# Designing a nanobody against a DUF86 protein

The target is a DUF86 domain-containing protein from Euryarchaeota.

Target sequence: MVLADKEVMSTLISELNNAMDALNDIISEGETEFMANRHLRGSAKYHFLVAIESVLDLSNHLITQNKWRLPENYADIFLVISENGIIKKEEAEHLGEMARFRNRLVHQYWKVDDAIIWEILVNDRLDITNYADKILDFLKTPFY

Starting nanobody, numbered sequentially along the chain: EVQLVESGGGLVQAGGSLRLSCVASGITFPPRIMAWYRQPPGNERDWVATIAKSRTYYADSVKGRFTVSRDNAKNTLYLQMNSLEPEDTATYYCWDFFRDIWGQGTLVTVSS

The two are predicted to dock like this:
Amino acid sequence: MVLADKEVMSTLISELNNAMDALNDIISEGETEFMANRHLRGSAKYHFLVAIESVLDLSNHLITQNKWRLPENYADIFLVISENGIIKKEEAEHLGEMARFRNRLVHQYWKVDDAIIWEILVNDRLDITNYADKILDFLKTPFY
Amino acid sequence: EVQLVESGGGLVQAGGSLRLSCVASGITFPPRIMAWYRQPPGNERDWVATIAKSRTYYADSVKGRFTVSRDNAKNTLYLQMNSLEPEDTATYYCWDFFRDIWGQGTLVTVSS
Repeated sequence: MVLADKEVMSTLISELNNAMDALNDIISEGETEFMANRHLRGSAKYHFLVAIESVLDLSNHLITQNKWRLPENYADIFLVISENGIIKKEEAEHLGEMARFRNRLVHQYWKVDDAIIWEILVNDRLDITNYADKILDFLKTPFY
Repeated sequence: EVQLVESGGGLVQAGGSLRLSCVASGITFPPRIMAWYRQPPGNERDWVATIAKSRTYYADSVKGRFTVSRDNAKNTLYLQMNSLEPEDTATYYCWDFFRDIWGQGTLVTVSS
């Protein structure tokens, strides 16, 4: 049985969903408006950071509640989740890249090409949602 | 261990063409966003071109002359450089955006 605090999980999922809704609204404005409006670009970066942090917190919560191996860094968080059968190693490595990208947004925000940010938001944000769905599906599956 | 290795550099006459390659090894899935940068002698590293899932981007100085492409089956990034000018002389580096790793570079020298 995988342990998770229901209210902690609910709060983190709610934060993730709110961030993803904001990102979907921004993406629906289209690339032309995104590139022309610095406030849309700033909001997109903020909500993307919130989304990534929410799944890191979800993952840490599971690791702590189940006393799994302590991760050495943010990317290792997803490897610990993979070791416990929730995702494949390839997906964990991919999510680790996203965690490293999150650090670059925080420290190098003004150096990242806005067109590249748009490509990541459109093409890669769903990796976050897909991961969260796998966590939720796993928690509903009994272990024998 | 993930590595990027550039090749295809060399000496070429002004107006000539050259094709650079960057092979990625040690990866479990193809790079998603890759770029070419160049460092002219004694200068800072400058962005040249970027290739993402379905789109390419170019610095103004190379538009119409350079084409970035890739073969994901071979994990290889290419830069086709046409109408080369002496100011294109530089060490060219490939970069994997998400993995944040660089190749060791390949020197291109364009003689007048």

All structures and binding outcomes here are computer predictions rather than measurements.

## 1. What does F97Y do in CDR3?

F97Y leaves predicted affinity about the same, so the starting design remains the reference, the best design so far. The model cannot place that design on the target with confidence. It does place the variant, with binder Y97 against target F101, R104 and I116 and a backbone hydrogen bond to R104. These contacts bring no predicted gain, and the replacement is not kept.

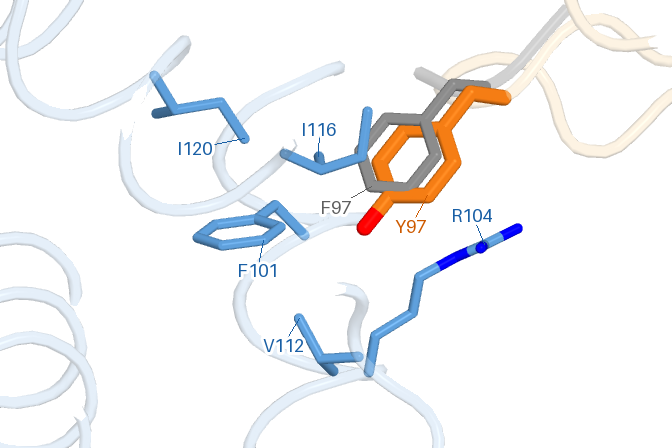
F97Y is shown with the old side chain in gray, the new one in orange, and target residues including F101, R104 and I116 in blue. Each close-up shows one of several predicted models, with close polar atoms joined by dashes; only those that persist from model to model count as bonds in the text.

## 2. How does F29L fare in CDR1?

F29L performs about as well as the reference in silico and is not carried forward. Leucine trades an aromatic ring for a smaller, branched side chain that is still hydrophobic. Neither version has a dependable binding position, so there are no contacts to compare.

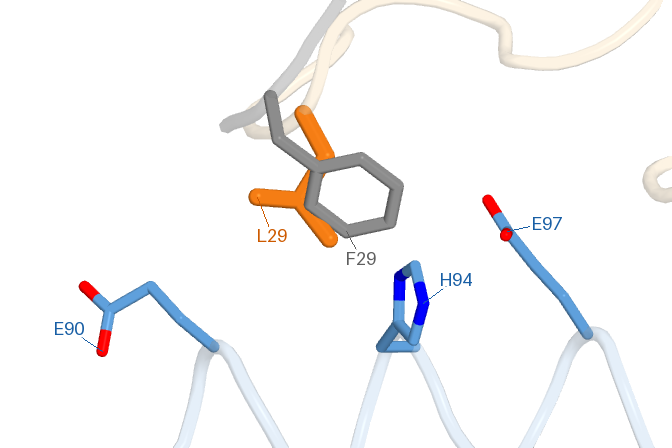
F29L is shown with target E90, H94 and E97.

## 3. What comes of D100W?

D100W is predicted to weaken binding and is dropped. It puts a bulky, neutral ring system in place of a small acid in CDR3. Either the lost charge or the added size could matter, but the complex is too uncertain, before and after, to tell.

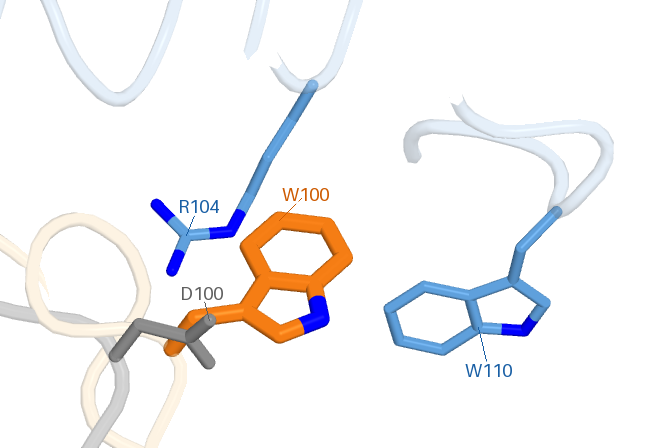
D100W is shown near target R104 and W110.

## 4. What is the effect of K53R in CDR2?

With K53R, predicted affinity is essentially unchanged, and the reference stays. Arginine preserves lysine's positive charge while spreading it over a broader, flat group. The nanobody's placement remains unresolved with either residue.

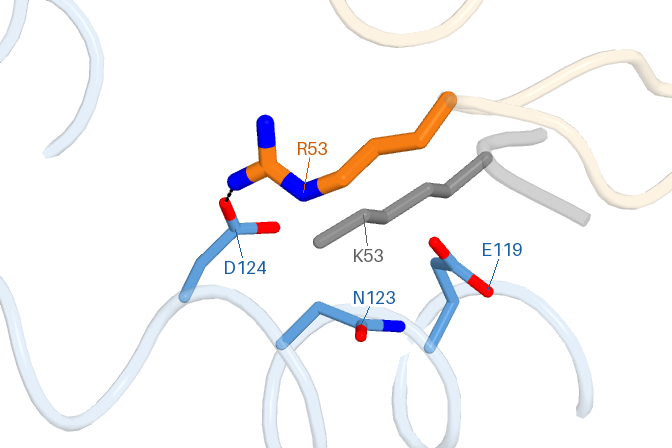
K53R appears alongside target E119, N123 and D124.

## 5. How does R55Y compare?

R55Y underperforms in silico and is set aside. This CDR2 replacement exchanges a flexible, positively charged side chain for a neutral aromatic one. Losing the charge may be the cost, although neither model is reliable enough to identify a broken contact.

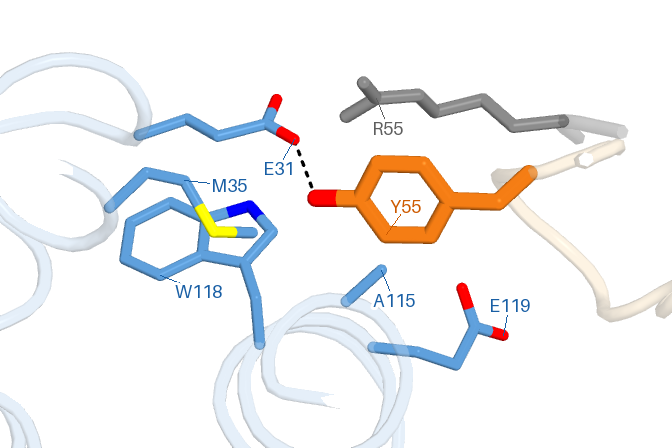
R55Y is drawn with target residues including E31, A115 and E119.

## 6. What happens with R32F?

R32F is expected to reduce affinity, so the binder keeps R32 in CDR1. Phenylalanine can form neither the salt bridges nor the side-chain hydrogen bonds available to arginine. As in the previous round, this suggests that a positive charge is useful, but there is no trustworthy interface in which to check.

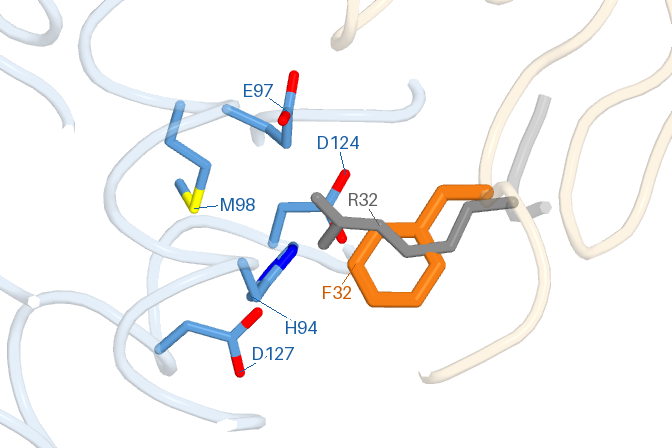
R32F is drawn with target residues including H94, D124 and D127.

## 7. What does F98W change?

F98W is predicted to strengthen binding and becomes the new reference. The nanobody now settles into a defined position. Its W98, in CDR3, nestles among the target's helical residues F48, H94, E97, M98, F101, I120 and D124, and makes a hydrogen bond to D124.

Tryptophan offers more surface than phenylalanine, along with a ring NH that can donate a hydrogen bond. That combination plausibly suits a hydrophobic site with an acid at its edge.

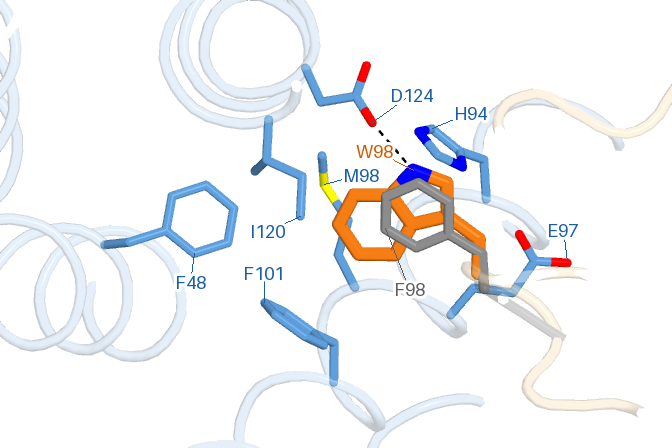
F98W is shown among target F48, H94, E97, M98, F101, I120 and D124.

## 8. What follows from R99H?

Predicted affinity is lower with R99H, and the replacement is discarded. In the reference, the binder's CDR3 residue R99 forms a salt bridge with target E97. With histidine, the model no longer places the nanobody confidently. Histidine is shorter and mostly uncharged at neutral pH, so it is probably a poor substitute beside this glutamate.

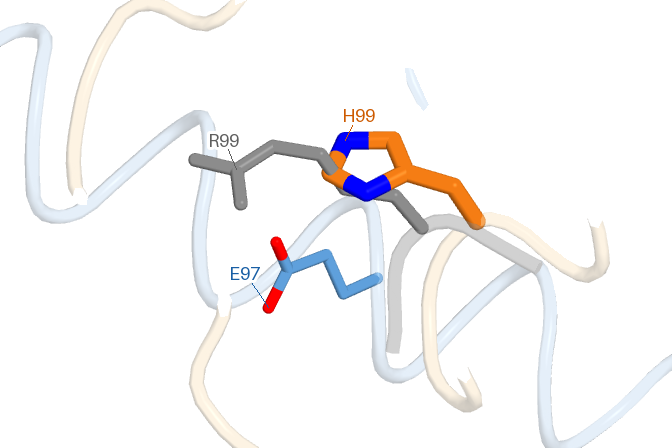
R99H is shown with target E97.

## 9. How does the design respond to D100R?

D100R is predicted to weaken binding sharply, and D100 stays. The binder's aspartate lies against target R104 and W110 and forms a salt bridge with R104. After the replacement, the binding arrangement becomes uncertain.

Reversing the charge would turn attraction to R104 into repulsion. Together with D100W in round 3, this suggests that the position favors a small, acidic side chain.

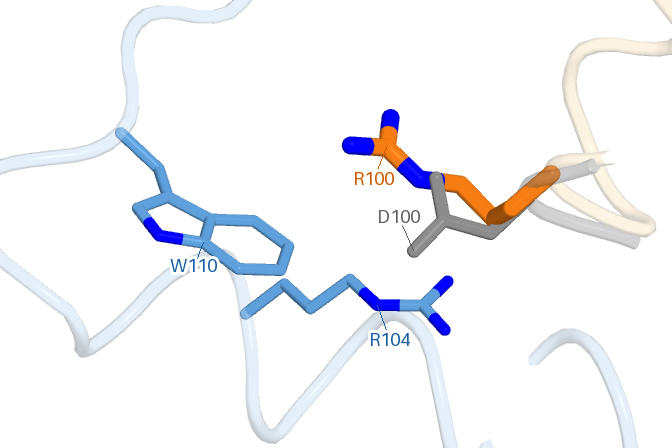
D100R is shown beside target R104 and W110.

## 10. What does F29R do in CDR1?

F29R outperforms the reference in silico and takes its place, so the design now carries F29R+F98W. Binder F29 rests against target E90 and E93, a hydrophobic ring beside charged residues. R29 keeps the contact with E90 and adds salt bridges to E93 and E97.

These glutamates form an acidic stripe along one face of a helix. A long, positively charged side chain complements that stripe, which likely accounts for the gain.

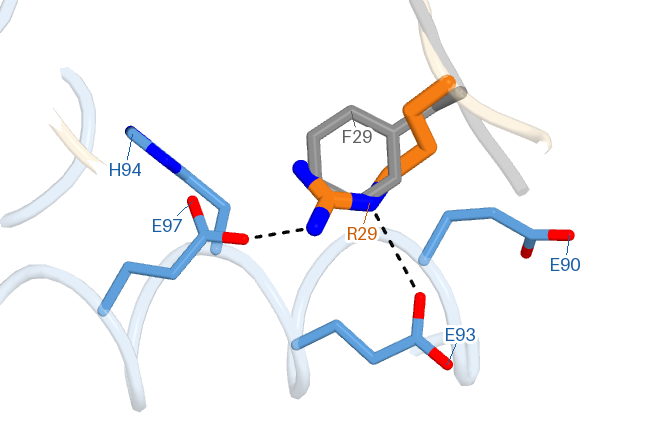
F29R is shown with target E90, E93, H94 and E97.

## 11. How does R99H fare on the current reference?

This time R99H gives much lower predicted affinity, and it is again rejected. Binder H99 makes a hydrogen bond to target E97, where arginine makes a salt bridge. Elsewhere, binder R29 loses its salt bridge to target E93, and binder W98 loses contact with target F48.

A hydrogen bond alone appears not to make up for the charge pairing, and the disturbance seems to spread to other parts of the interface.

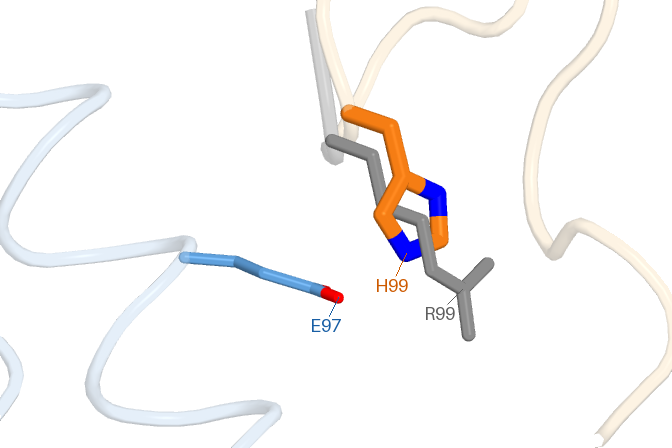
R99H appears next to target E97.

## 12. What does F97Y do in this background?

F97Y now underperforms by a wide margin in silico and is not adopted. Like phenylalanine, the binder's tyrosine touches target F101, I116 and I120 and makes a backbone hydrogen bond to R104. However, binder I33 loses contact with target E119, and binder W95 with target I116.

The contacts at position 97 do not explain the drop. The added hydroxyl may sit poorly in hydrophobic surroundings, a cost that could have been hidden in round 1, when the reference had no settled position.

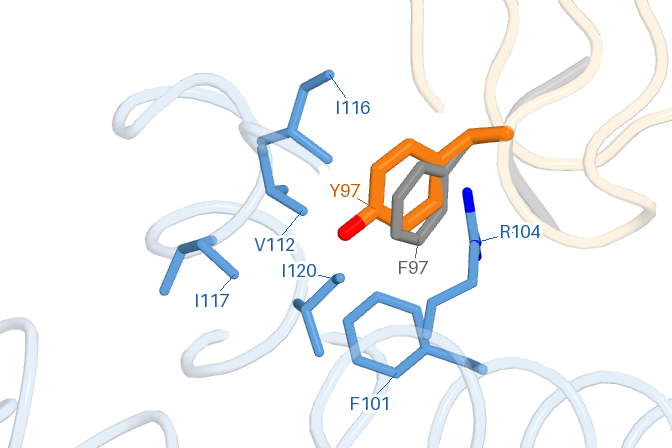
F97Y is shown with target residues including F101, R104, I116 and I120.

## 13. What about F97W?

F97W is expected to reduce affinity, so F97 is retained. Binder W97 preserves the contacts with target F101, I116 and I120 and the backbone hydrogen bond to R104. Binder R29 shifts, gaining contact with target H94 and a hydrogen bond to the E90 backbone, while giving up its packing against E90 and its salt bridge to E93. Binder I33 again parts from target E119.

The larger ring may nudge the nanobody out of its preferred position. In this background, both alternatives suggest that phenylalanine already fills the site well.

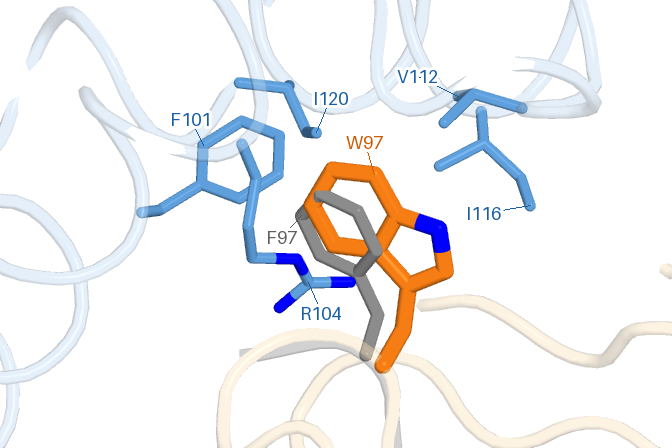
F97W is drawn with target F101, R104, V112, I116 and I120.

## 14. What is the result of A52K?

Predicted affinity falls steeply with A52K, and the reference is unchanged. The binder's A52, in CDR2, sits against target E119, whereas the lysine variant cannot be positioned reliably. A positive charge near a glutamate looks attractive, but alanine's contact implies close quarters. There may simply be no room for a long side chain.

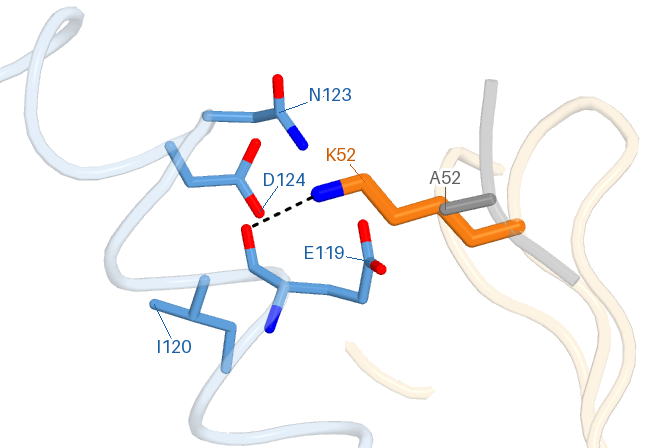
A52K is shown near target E119, I120, N123 and D124.

## 15. How does R29L compare?

R29L is predicted to weaken binding, so arginine remains. Binder L29 still touches target E90, but the salt bridges to E93 and E97 disappear. Leucine and phenylalanine are about level in round 2, and each has now fallen short of arginine, supporting the inference that charge is what helps here.

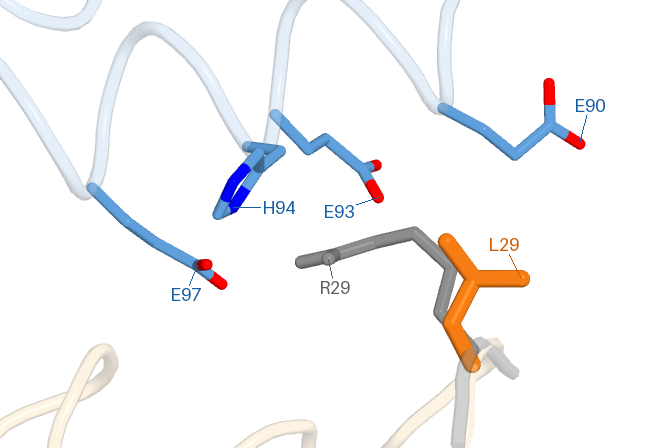
R29L is shown with target E90, E93, H94 and E97.

## 16. What comes of R99Y?

R99Y is expected to reduce affinity greatly and is left behind. It removes the binder's salt bridge from position 99 to target E97, and the model loses confidence in the complex. Tyrosine, like histidine, can form hydrogen bonds but does not supply arginine's dependable positive charge, the likely requirement at this position.

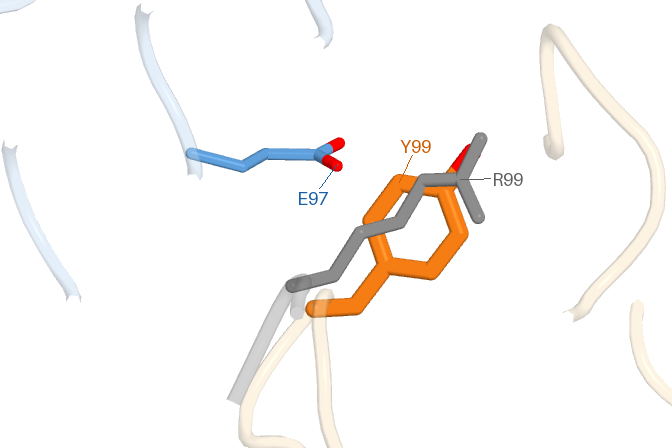
R99Y is shown beside target E97.

## 17. What does K53Y do in CDR2?

Predicted affinity is higher with K53Y, which joins F29R+F98W in the new reference. Binder K53 only grazes target E119. Y53 lies against E119, N123 and D124 and makes a hydrogen bond to D124. Binder R55 also gains a salt bridge to target E119, while binder I33 and W47 lose their contacts with target E119 and A115, respectively.

The ring probably covers this helical surface better than lysine, with its hydroxyl suited to the aspartate. Charge alone seems to offer little here, consistent with the neutral result for K53R.

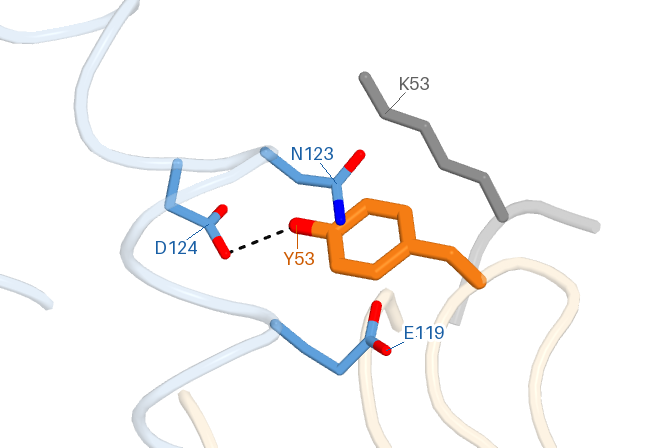
K53Y is shown with target E119, N123 and D124.

## 18. How does Y57L fare in CDR2?

Y57L is expected to enhance affinity and is carried into the reference. Binder Y57 contacts target A115 and E119, with a hydrogen bond to E119. L57 gives these E119 interactions up and sits against D113, A115 and I116, where a target loop meets a helix. Binder I33 gains contact with target I120, and binder R55 with target A115.

The compact leucine may fit the hydrophobic A115 and I116 surface more closely, enough to outweigh the lost hydrogen bond.

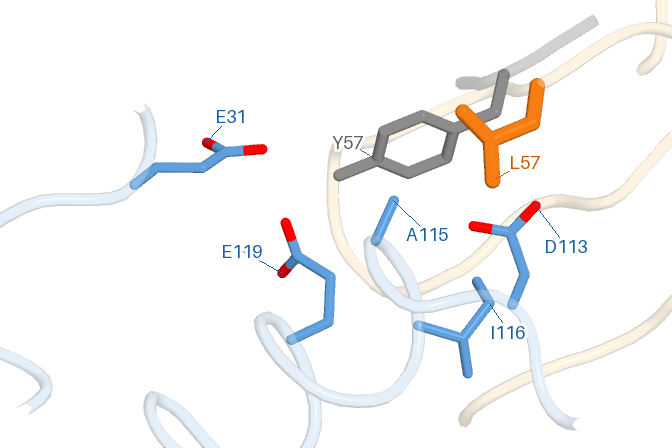
Y57L is drawn with target residues including D113, A115, I116 and E119.

## Where do the rounds lead?

The best design carries F29R+K53Y+Y57L+F98W. Its predicted affinity is far higher than that of the starting nanobody, and its interface is modelled with confidence.

Final sequence: EVQLVESGGGLVQAGGSLRLSCVASGITRPPRIMAWYRQPPGNERDWVATIAYSRTLYADSVKGRFTVSRDNAKNTLYLQMNSLEPEDTATYYCWDFWRDIWGQGTLVTVSS

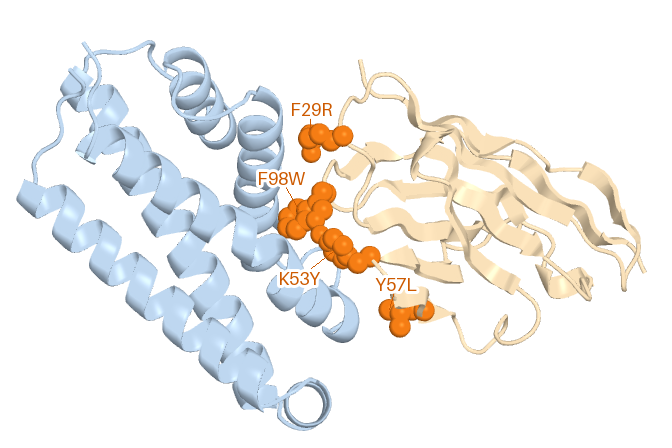
The final complex is shown with the target in pale blue, the binder in pale orange, and side chains that differ from the start as orange spheres.

## What does this target want from a binder?

The predictions favor a hydrophobic center ringed by matched charges. Binder W98 lies among target H94, M98, F101 and I120 and hydrogen bonds to D124, while binder F97 covers target F101, V112 and I120. Binder I33, T50 and L57 gather around target I116, and binder Y53 adds an aromatic surface with its own hydrogen bond to D124.

Around that center, arginines meet the target's acids. Binder R29 pairs with E93 and E97, R99 with E97, R32 with D124 and D127, and R55 with E31 and E119. The last two pairings may explain the earlier results for R32F and R55Y. Opposite target R104, the preference reverses and aspartate is favored at binder position 100, although the final model shows contact there without a salt bridge.

The predictions argue against exchanging these arginines for neutral residues, putting a bulky or positive residue at binder position 100, enlarging F97, or placing a long side chain at position 52. Added positive charge appears to help only where it has room and can reach an acid.